Side-chain substitutions in a minibinder against a Rhodococcus EVE domain-containing protein

Target, an EVE domain-containing protein from Rhodococcus sp. RD6.2: MVGFMDRKTFVLLWDGSENGYPAKDRARDRQLTAQGRKAPTRWSFGQGHGDPHIGDRVFLHRTGKRNGIIASGWILADGVEWATHWSDSNALAPYIQVEWDVLVHTDDRLVYEAMKHGMPEFRFPILNSGRAVHSPSDHDLEIAWEKHLAGGERAG

Starting binder, a helical design of 87 residues: MSRRREGLSPREREQEELLERLYEAALALYEFLNHEATDEESERRAEEIEREIKRVASAVMRGDFSGFDAVIERFERFMAEQERRRR

In silico complex, binder last:
Amino acid sequence: MVGFMDRKTFVLLWDGSENGYPAKDRARDRQLTAQGRKAPTRWSFGQGHGDPHIGDRVFLHRTGKRNGIIASGWILADGVEWATHWSDSNALAPYIQVEWDVLVHTDDRLVYEAMKHGMPEFRFPILNSGRAVHSPSDHDLEIAWEKHLAGGERAG
Amino acid sequence: MSRRREGLSPREREQEELLERLYEAALALYEFLNHEATDEESERRAEEIEREIKRVASAVMRGDFSGFDAVIERFERFMAEQERRRR
């Protein structure tokens, strides 16, 4: 597969706010991914310095009280599109087109401490949406996420 | 195999130092939220300070340092208050 070495991994942020990701949309998207379907959305790339391309990997990190990874997915289009900010109608934000392949309830997140233990070379915390995750931490994050999801399935 | 950082301008070095302190503060708030918080008010205050830290970090990345002192003072006051409440 040509181009594998060009694939990047980014972390996107959600502050837990309804305006950032409404409960109705989260419930719909969780159900879609639980059925093996993709959940398309768009998300702010924030102050990210990377160059997002179609096929790049993303993870959604909830910040604050119940911090941790709640979603994984893929970028669907190159670059960013500037549009009205999700929480300030007088501002613009740089959005990327993504699709979630997994979205879990916040209670089922890959918790912050498990991320830290699984990603020993990565500098925590993540302060901006669009934070690039460089080798080997991109691989470490994938392993931690897969392990987390498999553990939940075994419990069921 | 360390890499020298002496190629940074004085302003770039200051920026990096401020960001490092903001990283440390945010980490402490995450640890507080995960392990030490005992009531909703303390949780809301920590989340508000975390949001302010993120906002100030974004400004520092753009070269605007004006909010740094205030947010660090707020963070330090909060953590000192929580320490006094611990048993």

The site consists mainly of two target loops, T63 to N67 and R123 to N128, and a helix bearing Y112, E113 and K116. The binder meets it with its first two helices. All structures and binding changes here are computed predictions, not measurements. Each candidate carries one substitution and is compared with the reference, the best design so far.

What does E43D, in the binder's second helix, do?

Result: Predicted affinity rises, and this candidate becomes the reference. Aspartate keeps glutamate's salt bridge and packing with target K65. Binder T38 and the backbone of binder L33 gain hydrogen bonds to that lysine, so the shorter acid may hold it in a better position. Elsewhere, binder R51 comes to rest against target D15, while binder K54 loses its hydrogen bond to target T63.

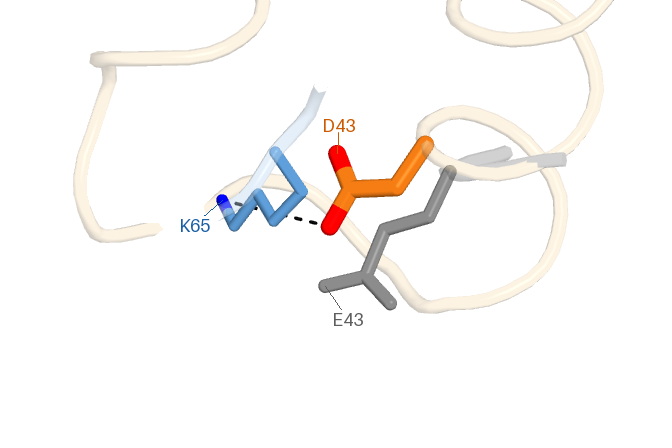
E43D beside target K65, with the old side chain in gray, the new one in orange and the target in blue. These views use one predicted model apiece and draw its polar contacts as dashes; the text follows the consensus of the predictions, so the two can differ.

How does E50L, further along that helix, fare?

Result: The candidate is predicted to bind far worse and is dropped. Glutamate hydrogen bonds to the backbone of target G64, which a leucine side chain cannot do. That loss is a plausible cause, although the variant has no reliable modelled placement on the target.

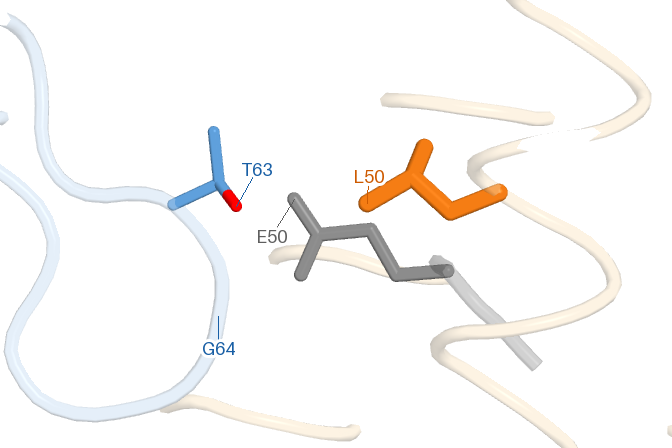
E50L with target T63 and G64.

What happens with E31P, in the first helix?

Result: It is computed to be strongly unfavorable, and the reference stands. Binder E31 forms a salt bridge with target K116, despite lying near the like-charged target E113. Proline removes the charge and tends to disrupt helices. Either could matter, but the predicted complex is too uncertain to tell.

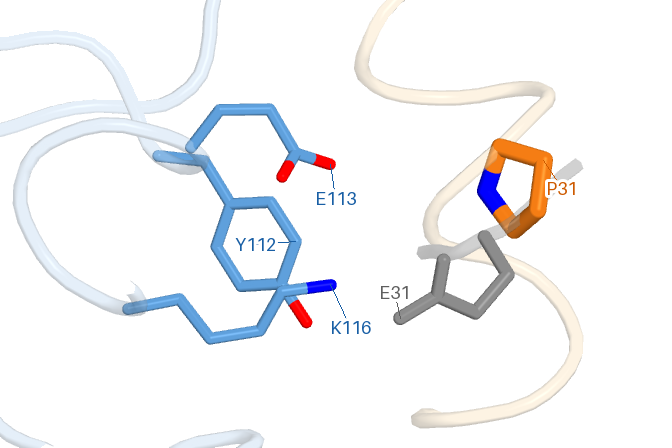
E31P laid onto the earlier design's pose, with target Y112, E113 and K116.

And L27E, one turn earlier?

Result: It is predicted to stabilize the complex and is carried forward. Leucine lies against target P125, whereas glutamate packs with target Y112, hydrogen bonds to it and forms a salt bridge with target K116. Binder K54 also regains its bond to target T63. An acid seems to make use of polar partners that leucine leaves idle.

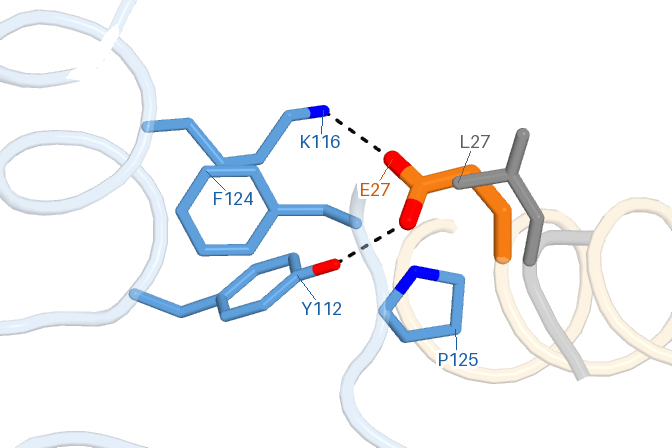
L27E among target Y112, K116, F124 and P125.

What is the effect of R62H, in the second helix?

Result: Predicted affinity falls, so arginine stays. It only grazes target Q47, and histidine has no lasting partner. Binder N34 gains a hydrogen bond to the backbone of target N67, but binder E20 loses its salt bridge with target R123. The cost may therefore be indirect.

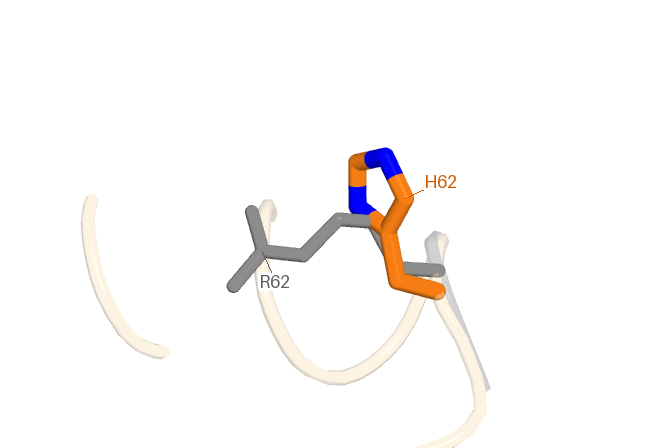
R62H with the old binder laid onto the new pose and no target residue near enough to draw.

How does E31I, in the first helix, compare?

Result: It is predicted to destabilize the complex greatly and is discarded. In this reference binder E31 only brushes target K116, and isoleucine merely brushes target E113. The backbone of binder L33 loses its bond to target K65, while binder Y30 and N34 gain hydrogen bonds to the target's I126 backbone and R109, respectively. The faint local contacts do not explain so large an effect.

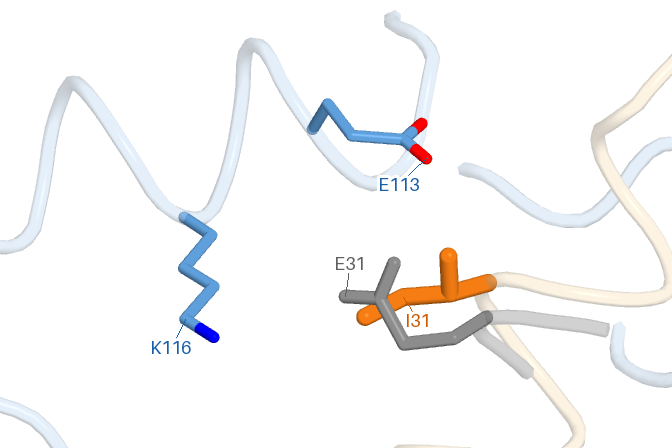
E31I with target E113 and K116.

What follows from Y23E, in the same helix?

Result: This candidate is predicted to bind better and takes over as the reference. Tyrosine rests against target R123, P125 and L127. Glutamate retains the packing with the latter two and forms a salt bridge with the arginine, which also gains one from binder E16. Charge pairing appears to suit this arginine better than an aromatic ring does.

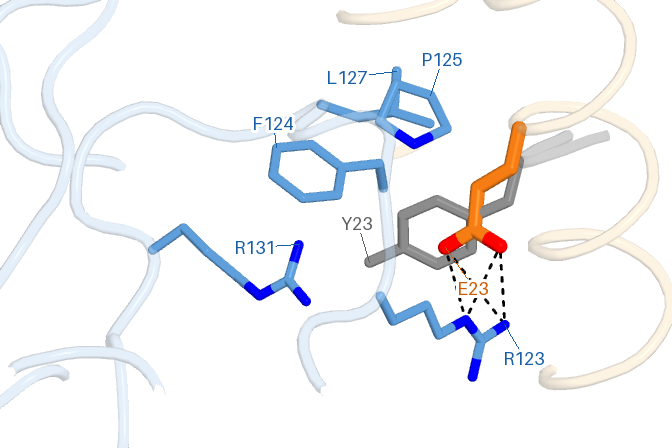
Y23E with target R123, F124, P125, L127 and R131.

What about E16S, earlier in the first helix?

Result: Predicted affinity is about the same, and the reference is kept. Serine gives up the salt bridge with target R123 and finds no steady replacement. The bridge is probably dispensable because binder E20 and E23 can serve the same arginine.

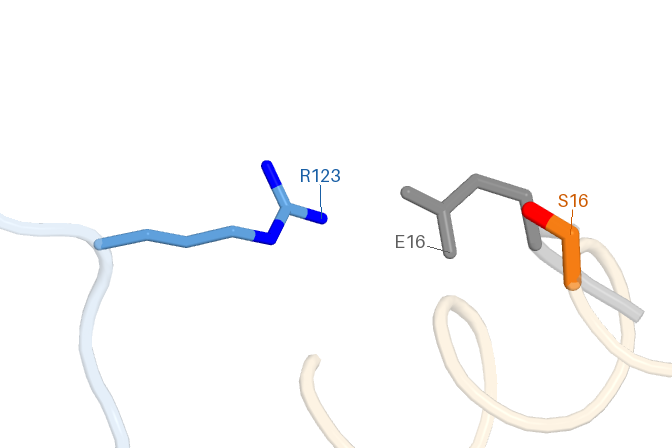
E16S with target R123.

How does E50N, in the second helix, turn out?

Result: Predicted affinity falls steeply, and glutamate remains. Asparagine loses the hydrogen bond to the backbone of target G64, and binder L33 loses its backbone bond to target K65. New contacts from binder Y30 to target G64 and from binder N34 to the target R66 backbone do not compensate. Taken with E50L, this suggests that the position needs glutamate's reach, its charge or both.

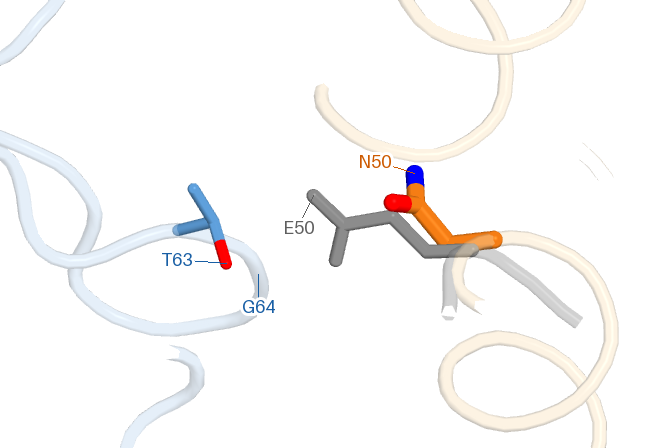
E50N with target T63 and G64.

What does A57G, later in that helix, change?

Result: It is computed to be unfavorable and is left behind. Alanine's methyl group sits against target L127, and glycine loses that contact. Glycine's flexibility may also weaken the helix.

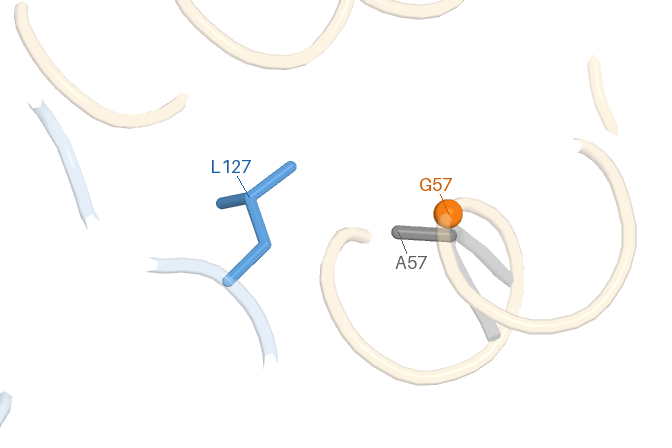
A57G with target L127.

What if E27L restores the original residue in the first helix?

Result: The candidate is predicted to bind worse, so glutamate is retained. Leucine still packs with target Y112 but forfeits the hydrogen bond to it and the salt bridge with target K116. Binder E16 also parts from target R123. The reversal supports the inference that polar contacts give binder E27 its advantage.

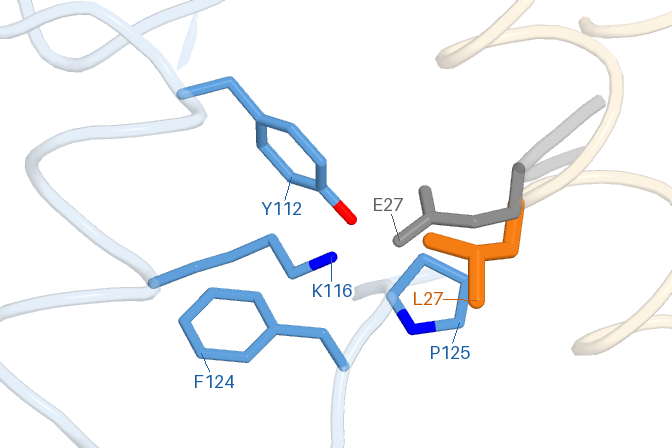
E27L among target Y112, K116, F124 and P125.

How does the complex respond to E47F, in the second helix?

Result: A large destabilization is predicted, and the reference holds. Glutamate lies against target G64 and hydrogen bonds to the backbone of target K65, whereas phenylalanine only skims these residues and target D15. Binder L33 and D43 lose, respectively, a backbone bond and packing with that lysine, and binder E23 slips off target L127. Although binder Y30 and N34 gain contacts with the loop, a bulky nonpolar ring seems a poor partner for its backbone.

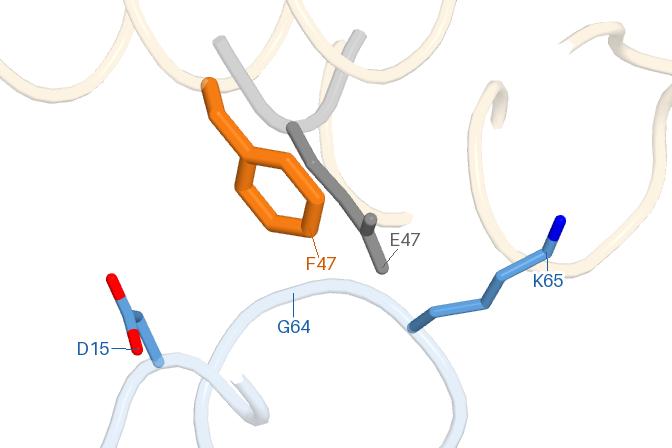
E47F with target D15, G64 and K65.

What comes of L22F, in the first helix?

Result: Predicted affinity falls, and the substitution is not kept. Both side chains make only glancing contact with target L127, and binder E23 gains packing with target R123. These contacts leave the decline unexplained.

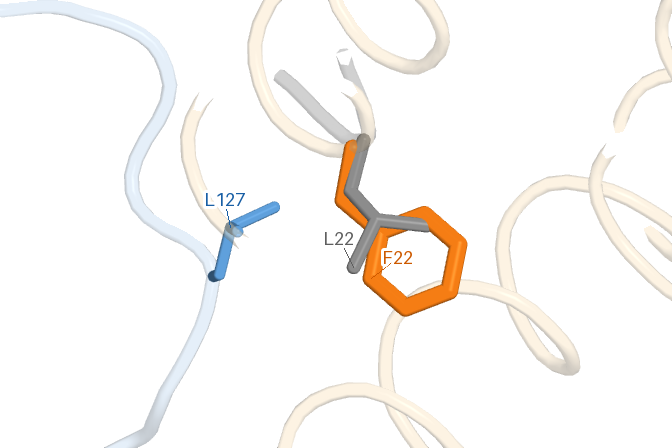
L22F with target L127.

And L33H, near the end of that helix?

Result: It is computed to be highly unfavorable, so leucine stays. Histidine still sits against target G64 and K65, but the position's backbone hydrogen bond to the lysine disappears. Binder R51 leaves target D15, while binder Y30 picks up target T63. A flat, polar ring may fit this loop less well than leucine's aliphatic branches.

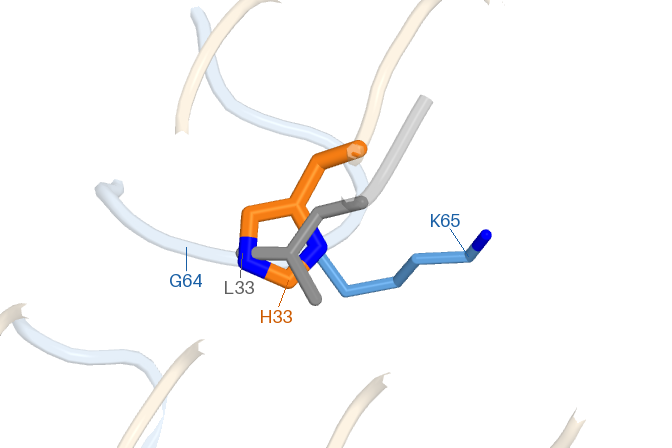
L33H with target G64 and K65.

What does A57K do in the second helix?

Result: This candidate is predicted to bind much worse and is set aside. It cannot be placed on the target with confidence, so its contacts are unknown. A long, charged side chain may not fit where alanine meets target L127. With A57G, this points to a preference for a small nonpolar group.

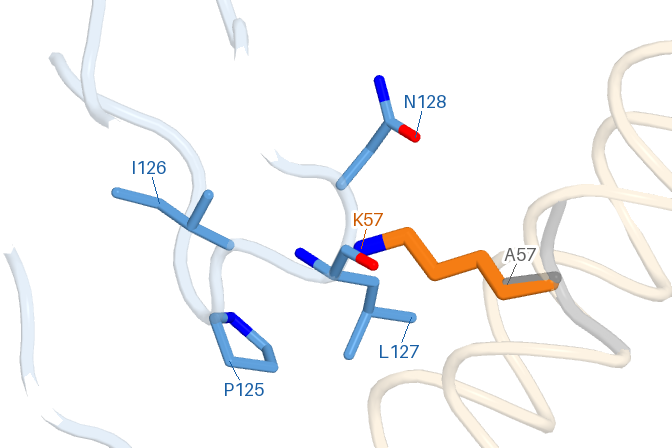
A57K laid onto the earlier design's pose, with target P125, I126, L127 and N128.

How does A37D, in the loop between the first two helices, fare?

Result: It is computed to be favorable and joins the reference. Neither side chain steadily touches the target. Binder Y30 gains packing with target T63 and G64, and binder N34 gains a hydrogen bond to that glycine's backbone, so aspartate may act by reshaping the binder's loop. The backbone bond from binder L33 to target K65 is lost here too, which cautions against blaming earlier declines on that bond alone.

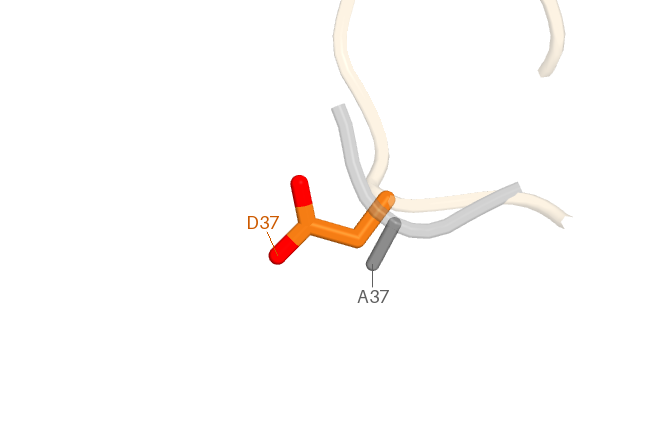
A37D, with no target residue near enough to draw.

What is the effect of E20T, in the first helix?

Result: It is computed to be roughly neutral, and the reference is unchanged. The salt bridge with target R123 becomes a hydrogen bond. That may suffice while binder E16 and E23 supply negative charge.

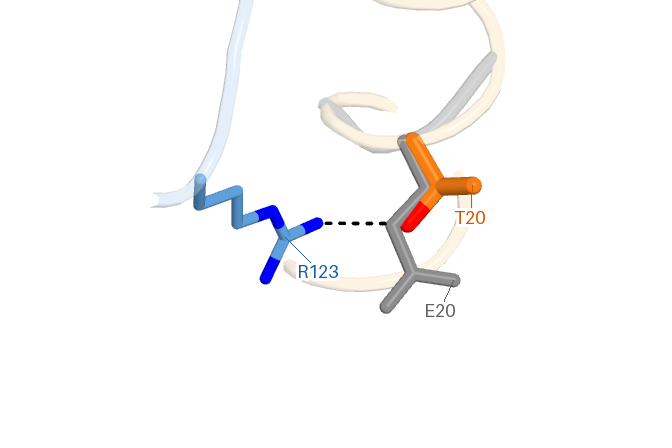
E20T with target R123.

The best design overall combines Y23E, L27E, A37D and E43D. It is predicted to bind far better than the starting binder, with a confidently modelled interface.

Final sequence: MSRRREGLSPREREQEELLERLEEAAEALYEFLNHEDTDEESDRRAEEIEREIKRVASAVMRGDFSGFDAVIERFERFMAEQERRRR

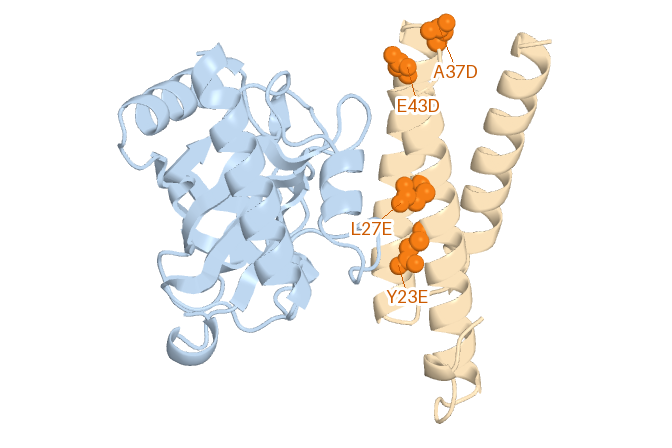
The whole final complex, with the target in pale blue, the binder in pale orange and side chains that differ from the start as orange spheres.

What, then, does this target want from a binder?

The predictions favor acids facing the target's basic side chains: binder E23 at target R123, binder E27 at target K116 and Y112, and the shorter binder D43 at target K65. Binder E16 and E20 also reach the arginine, but each tolerates a small polar replacement on its own. Along the target's G64 and K65, the predictions favor glutamates at binder positions 47 and 50 to hydrogen bond with the backbone, and leucine at 33 for packing. Binder Y30 and N34 also engage this loop, though neither is tested by substitution. Alanine is preferred at binder position 57, against target L127, and aspartate at 37 seems to help indirectly.

The largest predicted penalties come from leucine or asparagine at binder position 50, phenylalanine at 47, histidine at 33, lysine at 57, and proline or isoleucine at 31. Leucine at 27, glycine at 57, phenylalanine at 22 and histidine at 62 are also disfavored. As binder positions 22, 31 and 62 show, light contact in a modelled complex does not mean a residue is free to change.